# Nanobody substitutions against a KOW domain-containing protein

The target is a eukaryotic KOW domain-containing protein: MTKVNQSLHSSRRKSRKAHFSAPSSVRRTIMSAPLSKELREKYNVRSIPIRKDDEVTVVRGSNKGREGKVTSVYRLKYVIHIERVAKEKSNGQSVPIGVHPSKVVITKLKLDKDRENILERIKTGRENAAKKE

The starting nanobody, numbered sequentially along its chain, is: QVQLVESGGGLVQAGGSLRLSCAASGYTSSILIIGWFRQAPGKEREGVAAMFIFFGLPLYADSVKGRFTISRDKGKNTVYLQMDSLKPEDTATYYCAALTERPGDGPEMQWGQGTQVTVSS

The two are predicted to dock like this:
Amino acid sequence: MTKVNQSLHSSRRKSRKAHFSAPSSVRRTIMSAPLSKELREKYNVRSIPIRKDDEVTVVRGSNKGREGKVTSVYRLKYVIHIERVAKEKSNGQSVPIGVHPSKVVITKLKLDKDRENILERIKTGRENAAKKE
Amino acid sequence: QVQLVESGGGLVQAGGSLRLSCAASGYTSSILIIGWFRQAPGKEREGVAAMFIFFGLPLYADSVKGRFTISRDKGKNTVYLQMDSLKPEDTATYYCAALTERPGDGPEMQWGQGTQVTVSS
């Protein structure tokens, strides 16, 4: 396939189109995945925005049962790439398969200070909701 | 593809309640996530509440946790947003939205037309 000239209509027009059709805050919301039962009990959190280096298991679709570490998060395309979840091309080269986070369960969280703050905010919000009658 | 029709918006006093409905029709088996987003004048559209269809798990924005509840009518392809303890800051156009994925296509957002919610002080 001939490479399309980027200056003609690629990055700039794509950026404007993505802004109007799916703002970044919307994309962040829908790029969440449920936590495993163990993680839900440990953190009192049911789901979290998926992040690179989280470990996941695919539980729906043609790749069901496959596991691996998230290698890339593509918010504009609404997919993630998962280590060892790939398709072999006829030339023998592996091409990652895109999977939406709603088809996976997070089995191990990549933790850092920012992630722990996010978990605490989600936990506090759930505790407030549980108190409501 | 998928059609989303919202209803239930209106004018309400602060502290009051409203219940929004979203009826989904068409190729509804393609829906991965369905939920509610809102947009106030001059602001970006933001997520309010959503539900993973496969897991039946809700998601909520921090600003609405404890006040809003998303629910789904099994078999009717209808999603509800119960909004309690409404504040003037909740004034916005509320959109039902679904992330859909058909065989051979990547995931794609589908949007309803929106319903206005106005909360007066």
């Amino acid at each position: 396939m001939t490479k399309v000239n980027q200056s003609l209509h690629s990055s700039r027009r794509k950026s404007r189109k993505a802004h109007f059709s799916a703002p970044s805050s919307v994309r962040r919301t829908i790029m969440s995945a449920p936590l495993s039962k163990e993680l839900r009990e440990k953190y009192n959190v049911r789901s979290i925005p998926i992040r690179k280096d989280d470990e996941v298991t695919v539980v729906r679709g043609s790749n069901k049962g496959r596991e691996g570490k998230v290698t890339s998060v593509y918010r504009l395309k609404y997919v993630i790439h998962i280590e060892r979840v790939a398709k072999e091309k006829s030339n023998g080269q592996s091409v990652p398969i895109g999977v939406h986070p709603s088809k996976v369960v997070i089995t191990k969280l990549k933790l850092d200070k920012d992630r722990e703050n996010i978990l605490e905010r989600i936990k506090t919000g759930r505790e407030n909701a549980a108190k409501k009658e | 593809q998928v059609q989303l029709v919202e209803s239930g918006g209106g004018l309400v006093q602060a502290g009051g309640s409203l219940r929004l409905s979203c009826a989904a029709s068409g190729y509804t088996s393609s829906i991965l996530i369905i939920g509610w987003f809102r947009q106030a004048p001059g602001k970006e559209r933001e997520g309010v509440a959503a539900m993973f269809i496969f897991f039946g798990l809700p998601l909520y924005a921090d600003s609405v946790k404890g006040r809003f509840t998303i629910s789904r009518d099994k078999g009717k392809n209808t999603v509800y947003l119960q909004m309690d303890s409404l504040k003037p800051e909740d004034t916005a156009t509320y959109y039902c939205a679904a992330l859909t994925e058909r065989p051979g296509d990547g995931p794609e957002m589908q949007w309803g037309q929106g319903t206005q919610v106005t909360v007066s002080s």

All structures and outcomes here are computational predictions, and none has been tested by experiment.

## 1. F52Q, L57I and L59A

Three CDR2 positions change together. The binder's Phe52 lies against target Ser32, Ala33, Pro34, Ser47 and Ser102, its Leu57 rests on Arg46, and its Leu59 only grazes Thr29, Ser32 and Ser47.

Predicted affinity rises sharply, and this becomes the working design. Gln52 hydrogen-bonds to the backbone of target Thr29 and Ser32, Ile57 keeps the Arg46 contact, and Ala59 sits against Thr29. The nanobody shifts, giving up contacts with target Val26, Ile30 and Val105. A polar amide may suit the exposed backbone better than a phenyl ring, but the three substitutions cannot be credited separately.

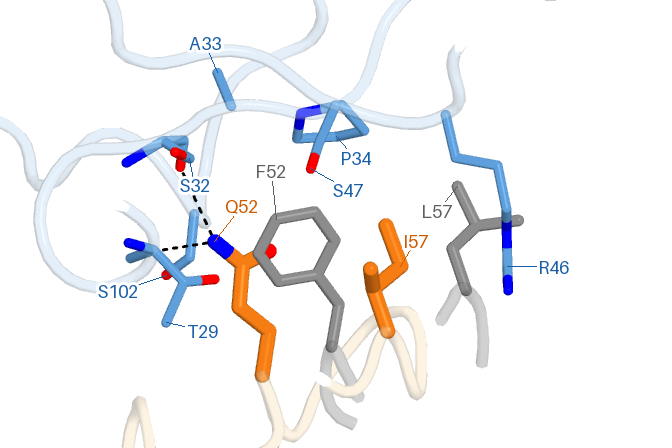
F52Q and L57I near target Thr29, Ser32, Pro34 and Arg46, with old side chains in gray, new ones in orange and target residues in blue. These views use one predicted model apiece and draw its polar contacts as dashes; only those that persist from model to model count as bonds in the text.

## 2. S29D, F55G and A59L

Binder Ser29 in CDR1 has no stable contact, while in CDR2 Phe55 touches target Pro34 and Ala59 touches Thr29.

The variant scores far below the working design and is discarded. Asp29 and Gly55 make no lasting contacts, Leu59 still meets Thr29, and binder Ile57 loses Arg46. Glycine may loosen CDR2, or leucine may be too bulky beside the target helix.

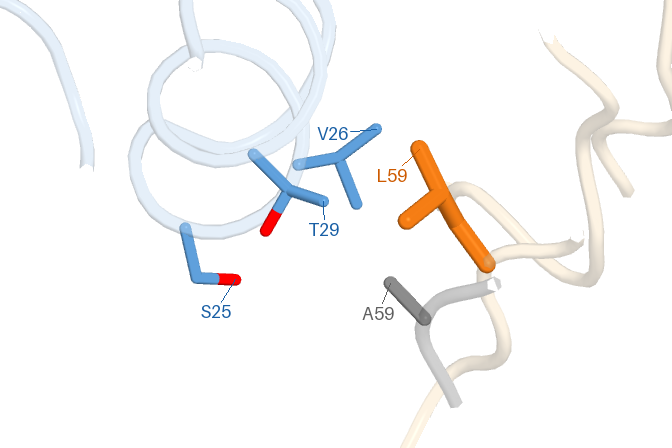
A59L beside target Ser25, Val26 and Thr29.

## 3. G106V

The binder's Gly106, in CDR3, has no consistent partner on the target.

Computed binding is essentially unchanged, so glycine stays. Valine only brushes target Lys77, probably too lightly to matter.

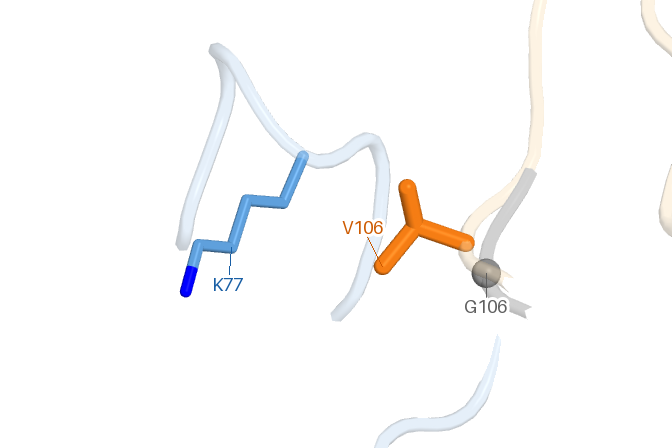
G106V near target Lys77.

## 4. A59Q, L99M and P107L

Binder Ala59 rests on target Thr29. In CDR3, Leu99 touches target Tyr78 and His100, and Pro107 touches Tyr78 and Val79.

This combination is expected to reduce affinity greatly and is not kept. Gln59 hydrogen-bonds to target Ser32, Met99 retains both partners, and Leu107 adds His100. The pose moves and picks up target Val26, Ser102 and Val105 as well. These gains do not explain the loss, although replacing a rigid proline and a branched leucine could leave CDR3 less well shaped for binding.

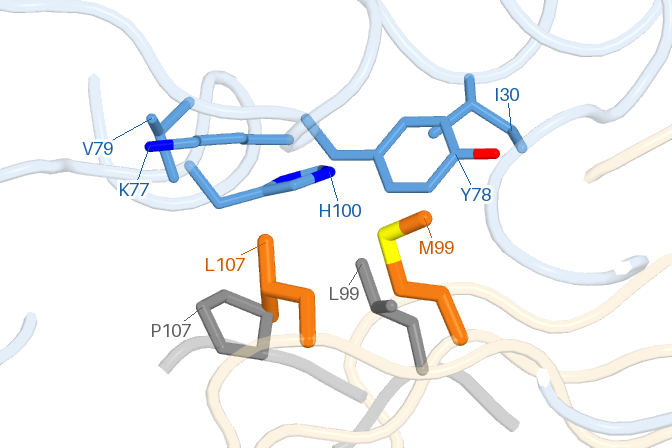
P107L and L99M near target Tyr78, Val79 and His100.

## 5. M109F

Met109, in the binder's CDR3, lies against target Tyr78.

Computed binding goes up, and the working design takes on Phe109. The ring contacts both Tyr78 and the helical Ile30 of the target, while binder Leu32 gains Lys103 and Phe55 regains Val105. A broad, nonpolar ring probably fills the space between the target's aromatic and aliphatic side chains better than flexible methionine.

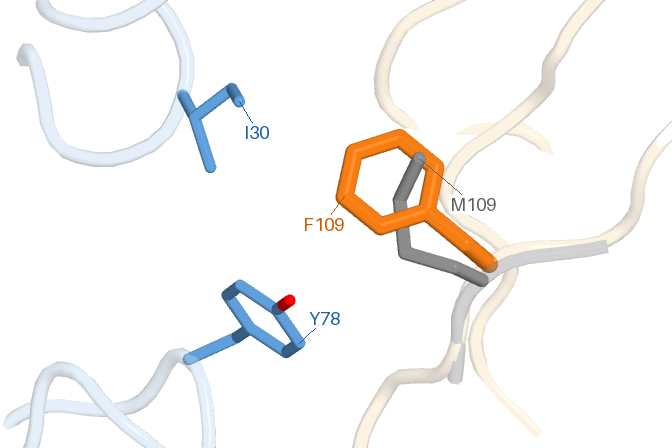
M109F with target Ile30 and Tyr78.

## 6. T100R and G106V

Neither Thr100 nor Gly106 in the binder's CDR3 holds a steady contact.

The pair scores level with the working design, and neither is adopted. Arg100 finds no partner. Val106 now settles against target Lys77, but this contact appears to add little.

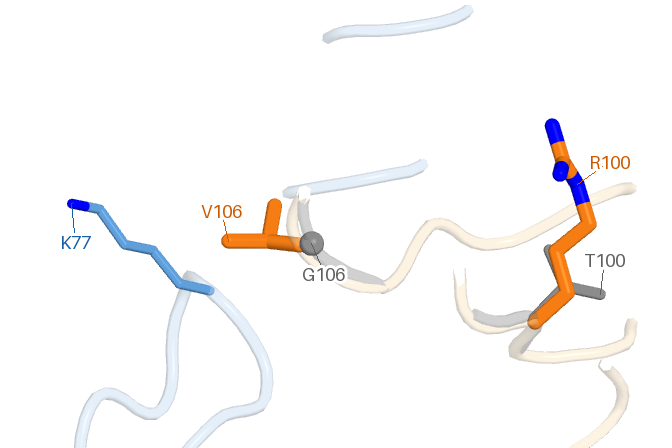
G106V and T100R near target Lys77, with the old binder superimposed on the new pose.

## 7. I57L and F109Y

Binder Ile57 touches target Pro34 and Arg46, and Phe109 spans Ile30 and Tyr78.

Predicted affinity falls, so both residues stay as they were. Leu57 keeps only Arg46, and Tyr109 trades Ile30 for target Phe20 while holding Tyr78. As the pose shifts, the contacts with target Lys103 and Val105 disappear. The added hydroxyl may be unwelcome beside nonpolar Ile30, though I57L could also contribute.

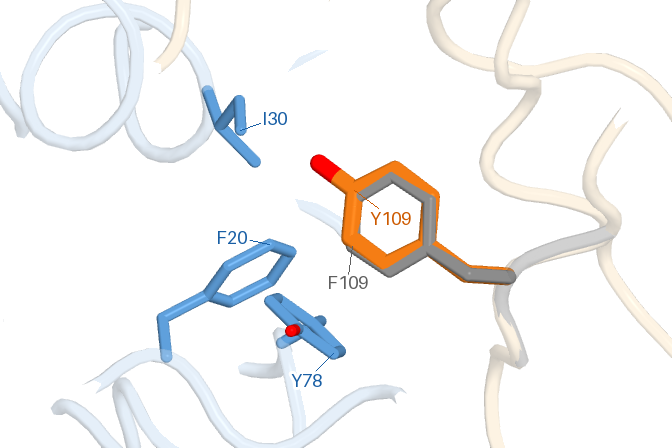
F109Y among target Phe20, Ile30 and Tyr78, with the old binder superimposed on the new pose.

## 8. L99A

The binder's Leu99 sits against the rings of target Tyr78 and His100.

Shortening it sends computed binding steeply down, and leucine is retained. The variant cannot be placed reliably on the target, so its contacts are unknown. A methyl group is presumably too small to supply the packing that leucine provides.

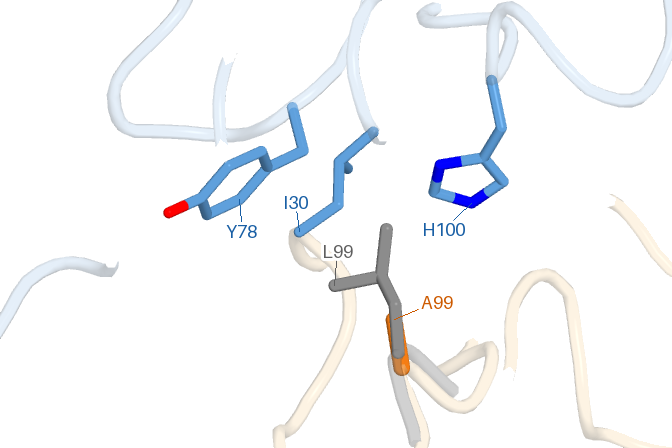
L99A near target Ile30, Tyr78 and His100.

## 9. Q52Y, A59N and E101D

Binder Gln52 hydrogen-bonds to the backbone of target Thr29 and Ser32 and touches Ser102. Ala59 meets Thr29, and Glu101 in CDR3 forms a salt bridge with target Lys103.

The design scores well below the working design and is set aside. Tyr52 preserves the hydrogen bonds and Asp101 the salt bridge, while Asn59 all but loses Thr29. Such similar contacts hardly account for so large a drop. The bulkier ring or the shorter acid may make the same interactions with poorer geometry.

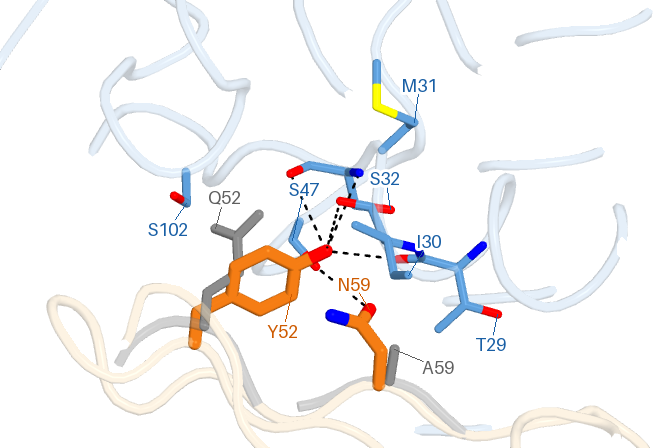
Q52Y and A59N near target Thr29, Ser32 and Ser102, with the old binder superimposed on the new pose.

## 10. L99W

Tryptophan replaces binder Leu99, the neighbor of target Tyr78 and His100.

Predicted affinity falls heavily, no dependable pose emerges, and leucine again stays. The indole is probably too large. Together with L99A, this suggests a site that needs a nonpolar side chain of intermediate size.

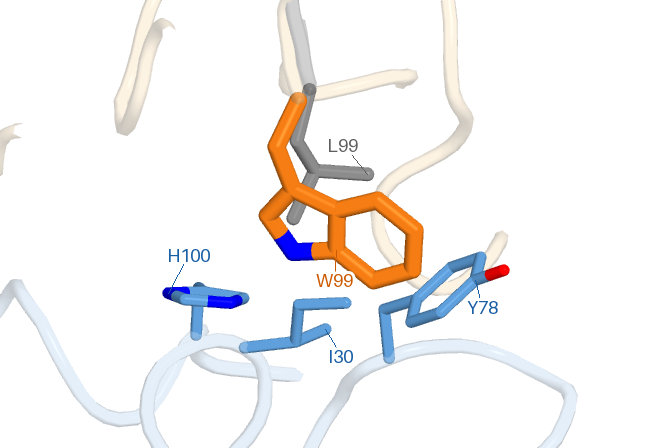
L99W near target Ile30, Tyr78 and His100, with the variant superimposed on the earlier design's pose.

## 11. P103E and D105G

Binder Pro103 and Asp105 lie in CDR3 without persistent target contacts.

No appreciable effect on affinity is expected, and the working design stands. Neither new residue engages the target, which may explain the tolerance. Elsewhere, binder Glu44 hydrogen-bonds to target Ser21, the Phe55 backbone bonds to Arg46, and Glu101 leans on Lys103, all without evident benefit.

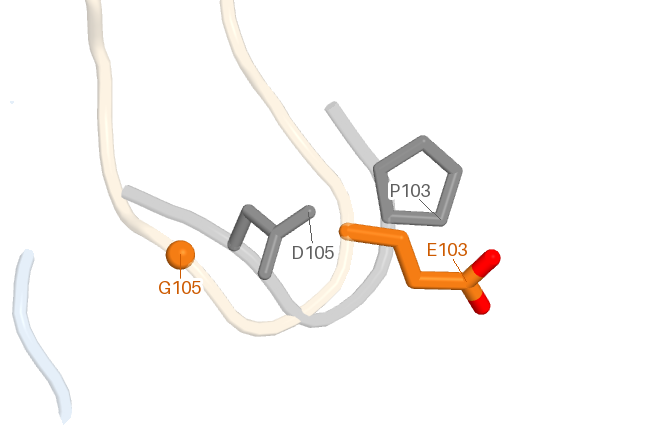
P103E and D105G, with the old binder superimposed on the new pose and no target residue near enough to draw.

## 12. F55S and G106V

The binder's Phe55 covers target Pro34, Val59 and Val105, whereas Gly106 has no regular partner.

The pair is expected to enhance affinity, and both substitutions enter the working design. Ser55 makes no stable contact, and Val106 lies against target Lys77. Because G106V was neutral in designs 3 and 6, F55S or the combination seems the likelier cause. Lost packing does not explain a gain, but serine may relieve crowding without the flexibility that glycine introduced in design 2.

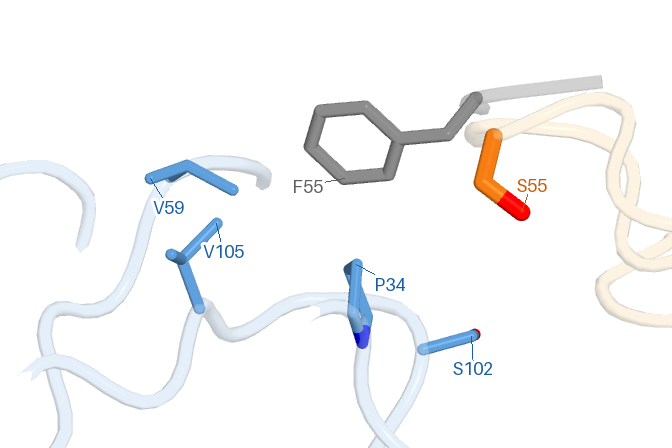
F55S near target Pro34, Val59, Ser102 and Val105.

## 13. I57Y

Ile57 in the binder's CDR2 rests on target Arg46.

Predicted affinity holds about steady, and isoleucine remains. Tyr57 reaches target Ser47 as well as Arg46, and binder Phe54 gains Ser102. The position appears to have room for a ring without profiting from one.

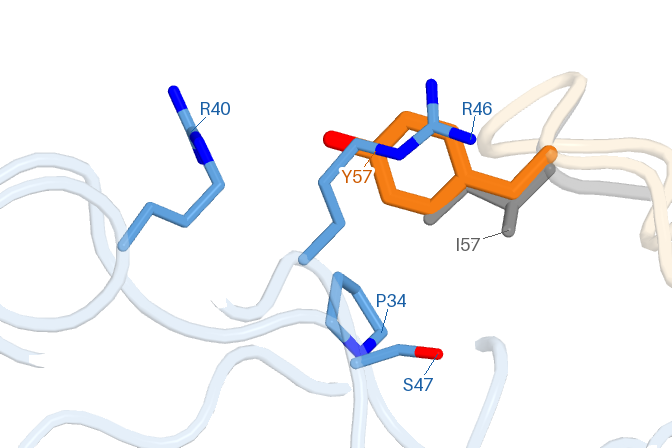
I57Y near target Pro34, Arg46 and Ser47.

## 14. Q52M and A59L

Binder Gln52 bonds to the backbone of target Thr29 and Ser32 and touches Ser102, while Ala59 fits against Ser25 and Thr29.

Computed binding goes down, and the pair is dropped. Met52 contacts target Ser32, Pro34 and Ser102 but loses the hydrogen bonds, and Leu59 keeps only Thr29. The pose shifts, bringing binder Ile57 onto Pro34 and Ser47. The missing polar bonds, the added bulk at position 59, or both could be responsible.

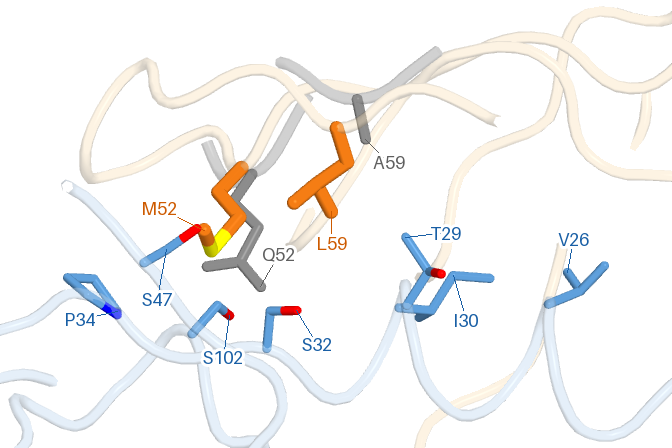
Q52M and A59L near target Thr29, Ser32, Pro34 and Ser102.

## 15. L32Y, F54Y and L99G

Binder Leu32 in CDR1 touches target His100 and Lys103, Phe54 in CDR2 lies on Arg60, and Leu99 meets Tyr78 and His100.

The variant scores far below the working design, which is kept, and its placement is too uncertain to assign contacts. Given the result of L99A, removing the Leu99 side chain could be enough, so little can be said about either tyrosine.

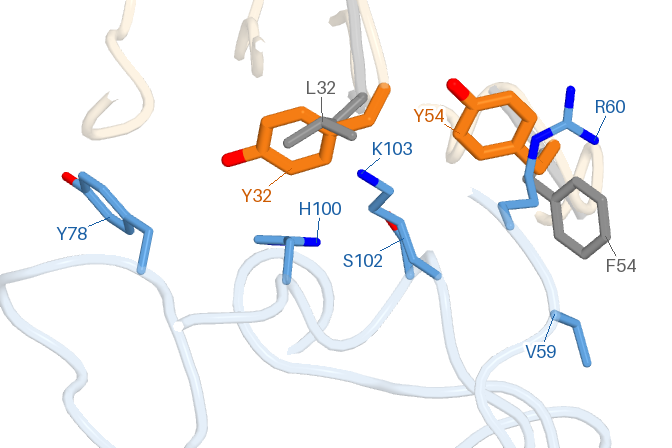
L32Y and F54Y near target Arg60, His100 and Lys103, with the variant superimposed on the earlier design's pose.

## What the predictions favor

Design 12 is the best overall, carrying F52Q, F55S, L57I, L59A, G106V and M109F. Its interface is modelled with confidence, and its predicted affinity is far above that of the starting nanobody.

Its sequence is: QVQLVESGGGLVQAGGSLRLSCAASGYTSSILIIGWFRQAPGKEREGVAAMQIFSGIPAYADSVKGRFTISRDKGKNTVYLQMDSLKPEDTATYYCAALTERPGDVPEFQWGQGTQVTVSS

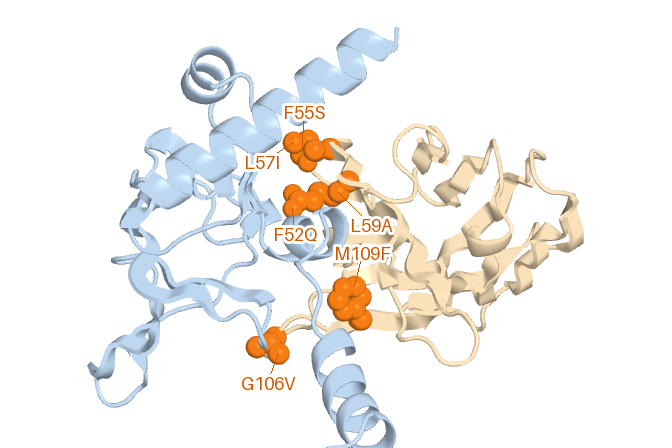
The final complex, with the target in pale blue, the binder in pale orange and the side chains that differ from the start as orange spheres.

The predictions favor closely fitted nonpolar side chains around target Ile30, Tyr78 and His100. The clearest evidence is for a medium-sized leucine at binder position 99 and a phenylalanine at 109. Binder Leu32, Ile33 and Pro107 complete this patch, and Glu101 offers a negative charge to target Lys103, though none of these was tested alone.

In CDR2, the favored arrangement is glutamine at 52 to bond with the backbone of target Thr29 and Ser32, a small alanine at 59 against the helix, and serine at 55. These preferences rest on combined substitutions and are less certain. Binder Phe54 lies on target Arg60, and either isoleucine or tyrosine at 57 can cover Arg46. Binder positions 100, 103, 105 and 106 appear tolerant.

The predictions argue most strongly against making position 99 much smaller or larger. More tentatively, they disfavor enlarging Ala59, replacing Gln52 or adding a hydroxyl to Phe109. Extra contacts alone are a poor guide, since several designs gain them with no rise in predicted affinity.